Target, a hemerythrin-like domain-containing protein from Rhodanobacter denitrificans: MKLTALLRDQHVRMHRLLAEVQQLGIRKEAGRERLRQLRALIVEHLRHEDAEFYPALQRNAATQELAHTYANEMRQLSAEILGFFDTWQHGGDTLAFGRHYGRLLGLLNRRWAGEEIRLYPAYDQHCRRSDAA

Starting binder, a nanobody (VHH): QVQLQESGGGLVQPGGSLRLSCAASGTIARMIRLGWYRQAPGKERELVASIFSDDFTLYAESVEGRFTISRDNVKNTLYLQMNSLKPEDTAMYYCRDVTTDSWGQGTQVTVSS

In silico complex, binder last:
């Protein structure tokens, strides 16, 4: 399986877990368990990006500026994501959770769409072709 | 589970226009992220355009300035207006609700010289 197919699959799984957390809420243990699963998946996703994906983009002249932009934005987004989990993993106020969840969901969806429409195609075009040469 | 159905595909000459429609069984206004994807023969499926619940839009570089994604919350329909069509736009086009990972069956667009 190619790296970008893995990363896209992880986005699908993260969307599914986000929806389950929203439906179950954080007052129920089942909802908090989904939140823990979502955190673990996001951490694994970031590890794949940091270990293989971004280094390949940064080494290629055609993609290095795009990679720089997305990596800078990712640092701030990562802090928002981890702060969200730190705040809610043990439960809390339902209305405050809903407001924070909505802000996070907007940030994640815009980031993931940008990766899928620009960043992942750039990787596939410029960084995957070595075996065909 | 959301049901999606595309329509509006067809055969068109280069430089022509088509408007694709996607009817949904769920409430489009509540869908956080909707997208149009395409798959040409022998190629992988690619995201073409995306629209968010706040009407923010994103486009693939290859279609920016030529394609417009929009939705009509009253008619509960997602649209893709495709102008200045090129042979490279030939593909099966799909709509998708990203949150539920729900796909339509697709509508064929063929741009033939």
């Amino acid at each position: 399986m190619k790296l970008t197919a893995l990363l896209r699959d992880q986005h699908v799984r993260m969307h599914r877990l986000l929806a389950e957390v929203q439906q179950l809420g954080i007052r129920k243990e089942a909802g908090r368990e989904r939140l823990r699963q979502l955190r673990a998946l996001i951490v694994e996703h970031l590890r794949h990006e940091d270990a293989e994906f971004y280094p390949a983009l940064q080494r290629n002249a055609a993609t290095q500026e795009l990679a720089h932009t997305y990596a800078n934005e990712m640092r701030q987004l990562s802090a928002e994501i981890l702060g969200f989990f730190d705040t809610w993993q043990h439960g809390g106020d339902t209305l405050a959770f809903g407001r924070h969840y909505g802000r996070l969901l907007g940030l994640l969806n815009r980031r993931w769409a940008g990766e899928e429409i620009r960043l992942y195609p750039a990787y596939d075009q410029h960084c995957r072709r070595s075996d065909a040469a | 589970q959301v049901q999606l159905q595309e329509s509006g595909g067809g055969l068109v000459q280069p430089g022509g226009s088509l408007r694709l429609s996607c009817a949904a069984s769920g409430t489009i206004a509540r869908m956080i992220r909707l997208g149009w994807y395409r798959q040409a023969p022998g190629k992988e499926r690619e995201l073409v355009a995306s629209i968010f619940s706040d009407d923010f839009t994103l486009y693939a570089e290859s279609v920016e300035g030529r394609f417009t994604i929009s939705r009509d919350n009253v008619k509960n329909t997602l649209y893709l207006q495709m102008n200045s069509l090129k042979p490279e736009d030939t593909a099966m086009y799909y709509c998708r609700d990203v949150t539920t990972d729900s796909w339509g069956q697709g509508t064929q667009v063929t741009v033939s010289s």

The site is mostly helical. With each chain numbered sequentially, binder Ile32, Phe52, Phe56 and Leu58 cover target Leu105, Asn109, Arg110 and Ala113, while binder Leu47 and Ala60 meet target Ile117 and binder Val98 rests on target His15. Binder Arg33 and Glu44 form salt bridges with target Glu116 and Lys2, respectively. All structures and outcomes here are computed, and none is measured. Each trial makes one replacement in the template, the best binder so far.

Trial 1 makes L58I in CDR2, where leucine lies against target Ala113. The prediction is essentially unchanged, and the template stays. Ile58 touches target Ala113 and Ile117, while other contacts are both gained and lost, so the shifts may cancel out.

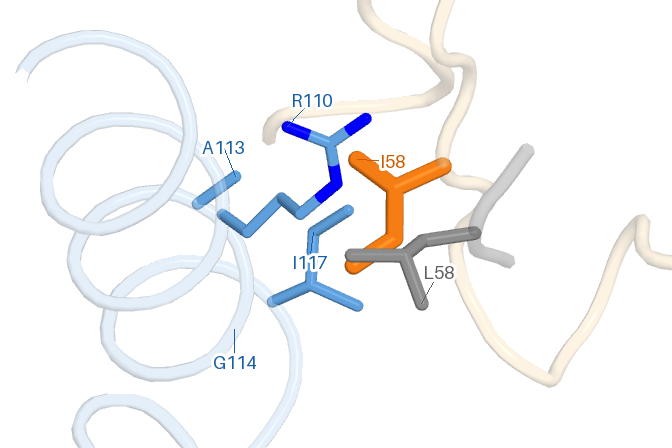
L58I near target Arg110, Ala113, Gly114 and Ile117, with the old side chain gray, the new one orange and target residues blue. Each close-up shows one of several predicted models, with close polar atoms joined by dashes; the text counts only contacts that most of the models share.

Trial 2, L58H, replaces the same leucine beside target Ala113. The modelled interface deteriorates sharply, and Leu58 is retained. The variant cannot be placed reliably on the target. A polar ring probably suits this nonpolar patch less well than leucine or isoleucine does.

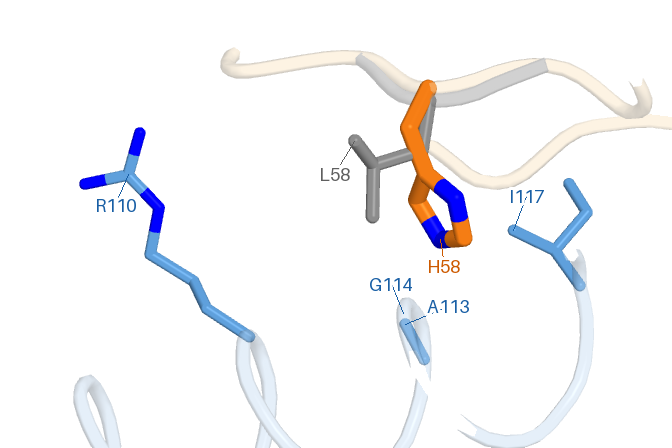
L58H, overlaid on the template's pose, with target Arg110, Ala113, Gly114 and Ile117.

Trial 3 introduces S53R at a CDR2 serine with no consistent target contact. The predicted effect is positive, and the variant becomes the template. Arg53 has no regular partner on the target either, so the contacts do not explain the gain.

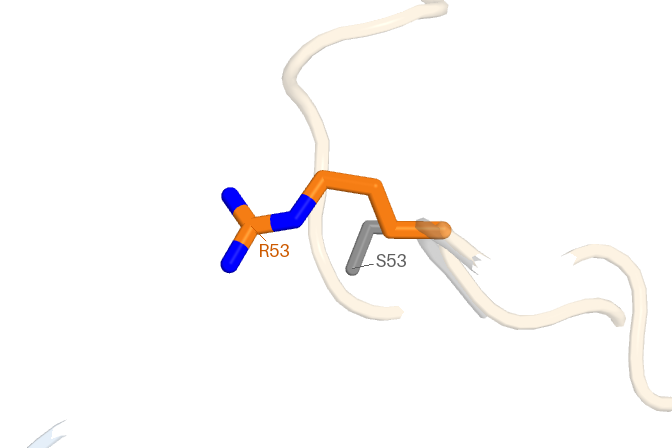
S53R, with no target residue near enough to draw.

Trial 4 is D101Q in CDR3. In this template, the aspartate touches target Val12 and forms a salt bridge with target Arg16. The replacement is predicted to weaken binding and is dropped. Gln101 still touches Val12 but now meets Arg16 through a hydrogen bond. Its extra methylene group may make the fit awkward.

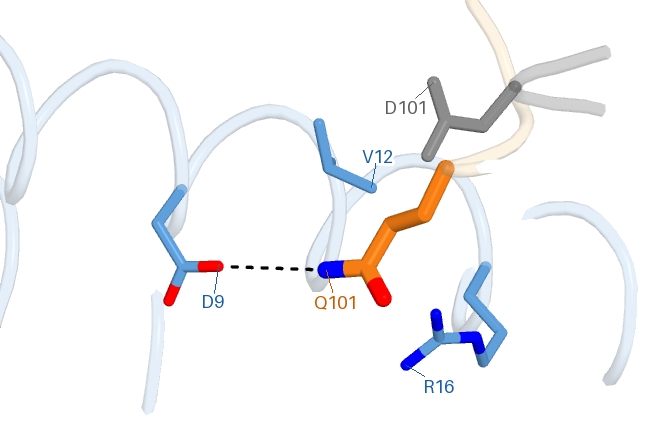
D101Q with target Asp9, Val12 and Arg16.

Trial 5 makes R33K in CDR1, where arginine lies against target Asn109 and Ala113 and pairs with target Glu116. The calculation strongly disfavors it, leaving the template as it is. No dependable bound arrangement emerges. Since lysine keeps the positive charge, charge alone appears insufficient here, and shape or hydrogen-bond geometry may matter more.

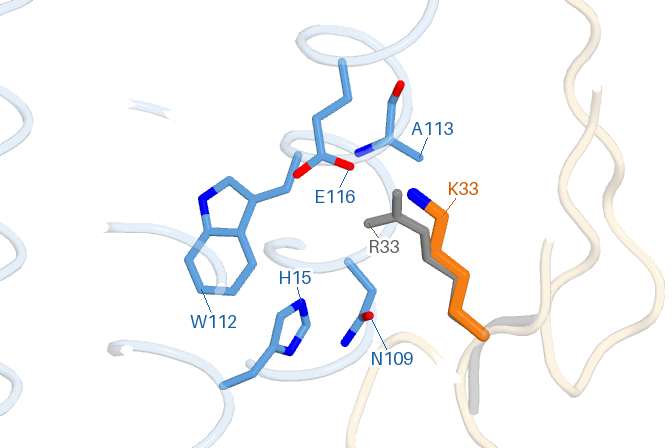
R33K, overlaid on the template's pose, with target His15, Asn109, Trp112, Ala113 and Glu116.

Trial 6, D101N, replaces the CDR3 aspartate that meets target Val12 and Arg16. The modelled interface improves, and Asn101 joins Arg53 in the template. The Val12 contact survives and the salt bridge disappears. Asparagine is nearly the size of aspartate, whereas glutamine is longer, which suggests that this position depends on size more than on negative charge.

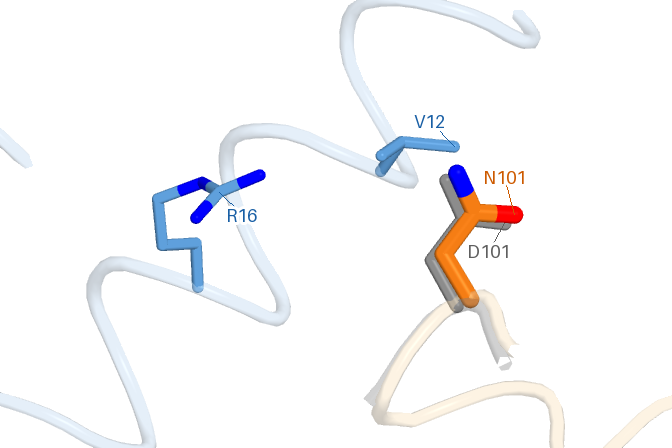
D101N with target Val12 and Arg16.

Trial 7 applies T99S to a CDR3 threonine that only grazes target His15 and Asn109. The predicted effect is neutral, so Thr99 stays. Ser99 makes no lasting target contact, while binder Arg33 gains a hydrogen bond to target Asn109. The threonine's methyl group seems to contribute little.

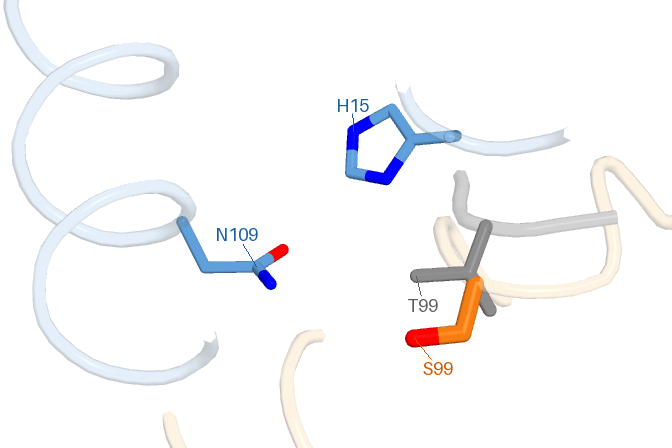
T99S with target His15 and Asn109.

Trial 8 is F56W in CDR2, where phenylalanine rests against target Arg110. The result is a predicted loss, and Phe56 is kept. Trp56 rests against the same arginine, so the contacts offer no clear explanation. Both rings can lie along an arginine side chain, but the larger one may be harder to accommodate.

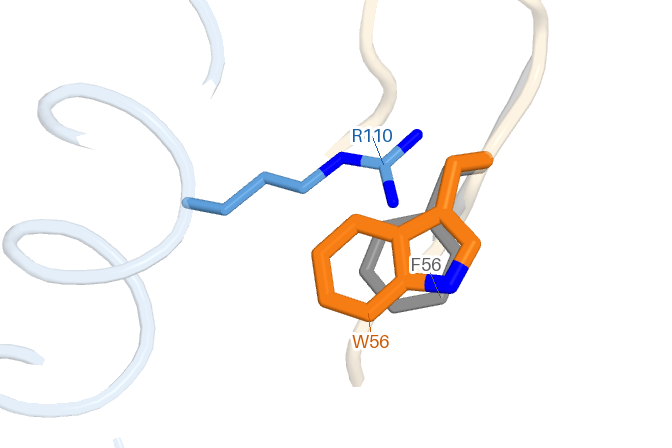
F56W with target Arg110.

Trial 9, R33Q, replaces the CDR1 arginine, which here touches target Ala113 and pairs with target Glu116. The predicted effect is negative, and the template stands. Gln33 only brushes target Asn109 and Ala113. Binder Asn101 also leaves target Val12, and binder Glu44 is no longer near the like-charged target Asp124. Glutamine apparently gives up the salt bridge without securing a firm contact in return.

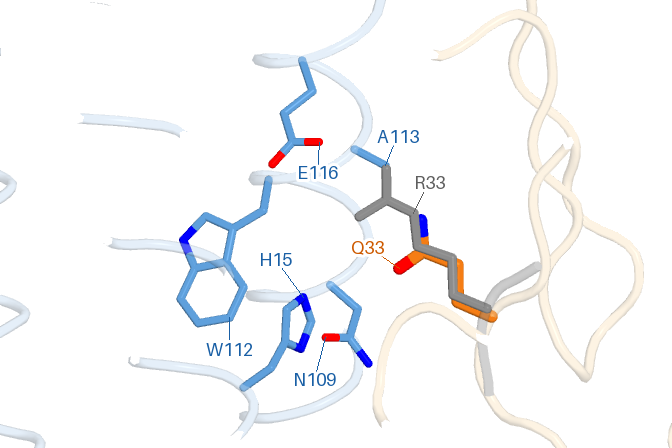
R33Q with target His15, Asn109, Trp112, Ala113 and Glu116.

Trial 10 makes N101S at the CDR3 asparagine that lies against target Val12. It is predicted to weaken binding greatly and is not adopted. The variant's placement on the target is uncertain. Serine may be too small, just as glutamine may be too long.

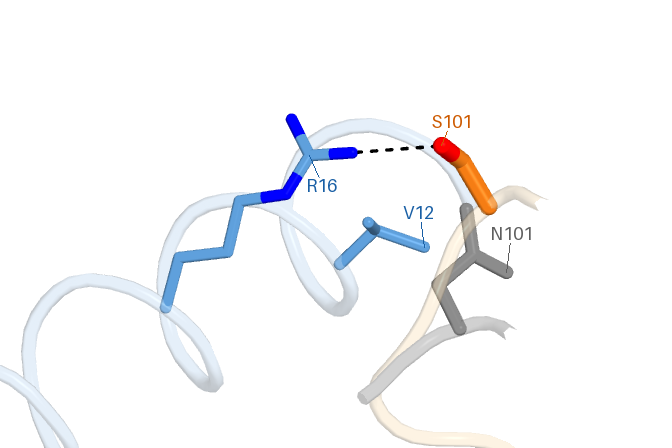
N101S with target Val12 and Arg16.

Trial 11 introduces R96D at a CDR3 arginine in marginal contact with target Val12 and Glu116. A large predicted loss follows, so Arg96 remains. Asp96 has no persistent target contact. Reversing the charge near Glu116 could turn a loose attraction into repulsion.

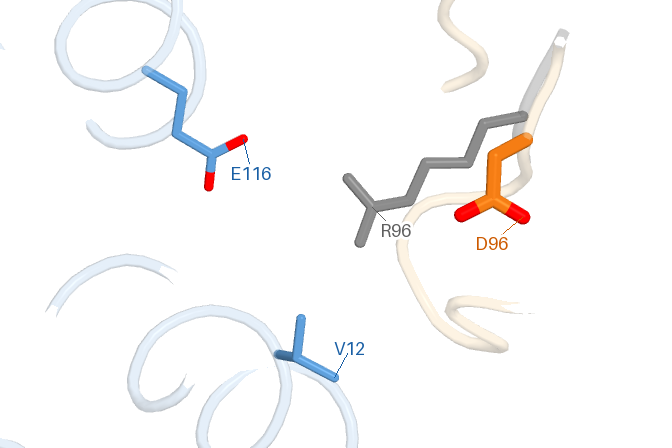
R96D with target Val12 and Glu116.

Trial 12 is R33N, at the CDR1 arginine that meets target Ala113 and Glu116. The replacement is predicted to strengthen binding greatly and enters the template. Asn33 gives up both contacts, instead sitting against target Asn109 and hydrogen bonding to it, while binder Asn101 loses its contact with target Val12. Amides can both donate and accept hydrogen bonds, and asparagine's length probably positions its amide for this partner better than glutamine's does.

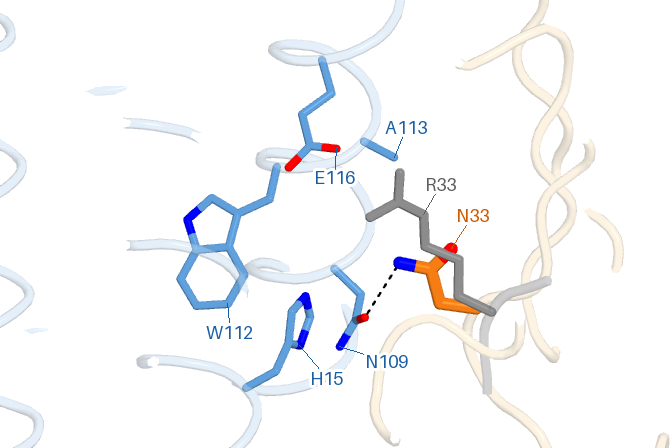
R33N with target His15, Asn109, Trp112, Ala113 and Glu116.

Trial 13, N33L, replaces the asparagine now hydrogen bonded to target Asn109. The modelled interface deteriorates severely, and Asn33 stays. The calculation finds no convincing bound position. Leucine is similar in size, but its side chain cannot form hydrogen bonds, which suggests that the polar amide matters as well as the length.

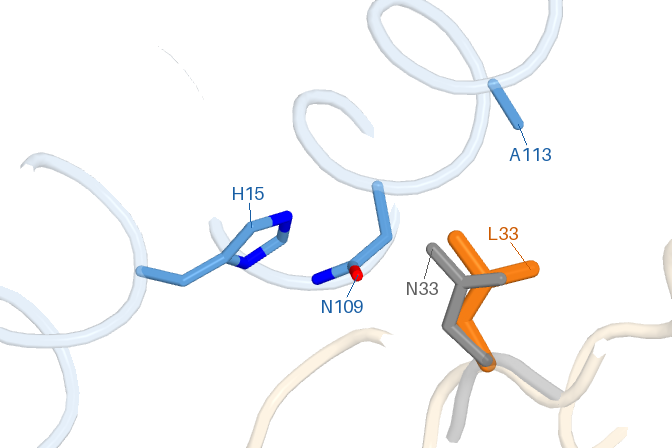
N33L, overlaid on the template's pose, with target His15, Asn109 and Ala113.

Trial 14 makes Y59L in CDR2, where the tyrosine's backbone forms a hydrogen bond with target Arg118. Predicted binding stays about level, and the template keeps Tyr59. Leu59 makes the same bond, and binder Ala60 gains a contact with target Ile117. A bond made by the backbone plausibly depends little on the side chain.

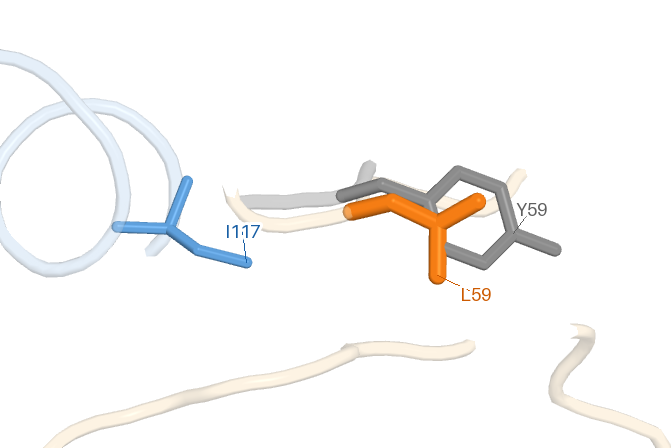
Y59L with target Ile117.

Trial 15 applies R96I to the CDR3 arginine that skims target Val12 and Glu116. It is heavily disfavored by the calculation and is discarded. Ile96 holds no regular target contact, and binder Asn33 loses both its hydrogen bond and its packing with target Asn109, although binder Glu44 gains packing with target Lys2. With aspartate and isoleucine both disfavored, Arg96 may supply useful positive charge or support neighboring binder residues.

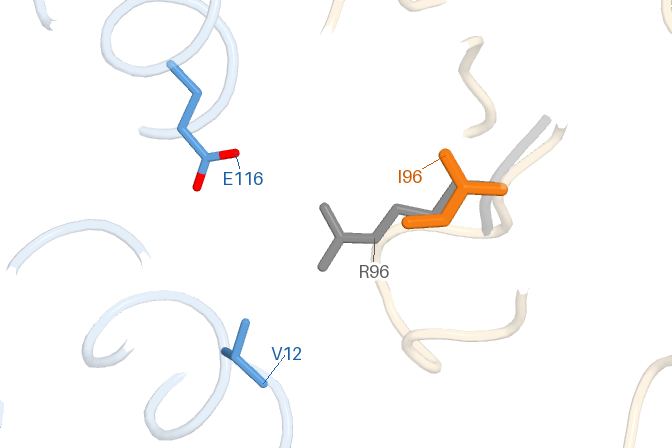
R96I with target Val12 and Glu116.

The best design overall carries R33N, S53R and D101N: QVQLQESGGGLVQPGGSLRLSCAASGTIARMINLGWYRQAPGKERELVASIFRDDFTLYAESVEGRFTISRDNVKNTLYLQMNSLKPEDTAMYYCRDVTTNSWGQGTQVTVSS

It shows a large predicted gain over the starting binder, and its interface is modelled with confidence.

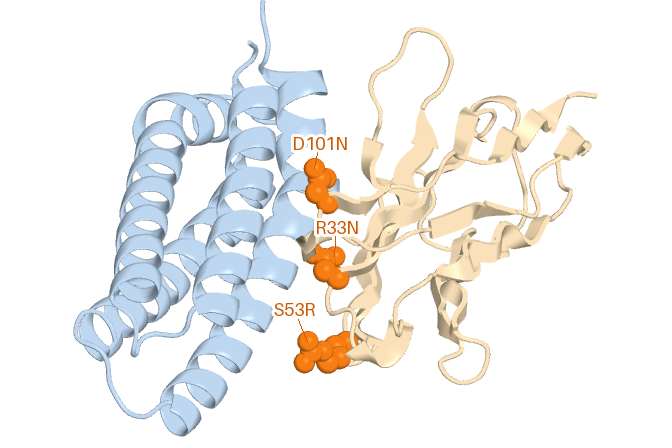
The whole final complex, with the target pale blue, the binder pale orange and the side chains from R33N, S53R and D101N as orange spheres.

Against this target, the predictions favor nonpolar coverage of the helical surface. Binder Ile32 covers target Leu105 and Asn109, binder Phe52 spans target Asn109, Arg110 and Ala113, binder Leu47 and Leu58 meet target Ala113 and Ile117, and binder Val98 meets target His15. Of these, only position 58 is varied, and it accepts leucine or isoleucine. At binder position 56, phenylalanine is preferred to tryptophan against target Arg110. Binder Glu44, Asp54 and Glu64 add untested salt bridges to target Lys2, Arg110 and Arg118, respectively.

The clearest predicted preference is for a short amide at binder position 33, hydrogen bonded to target Asn109. The calculation also favors binder Arg53, Arg96 and Asn101, although none has a firm target contact in the final model, and it tolerates Leu59 and Ser99. It argues against histidine at 58, lysine, glutamine or leucine at 33, glutamine or serine at 101, and aspartate or isoleucine at 96.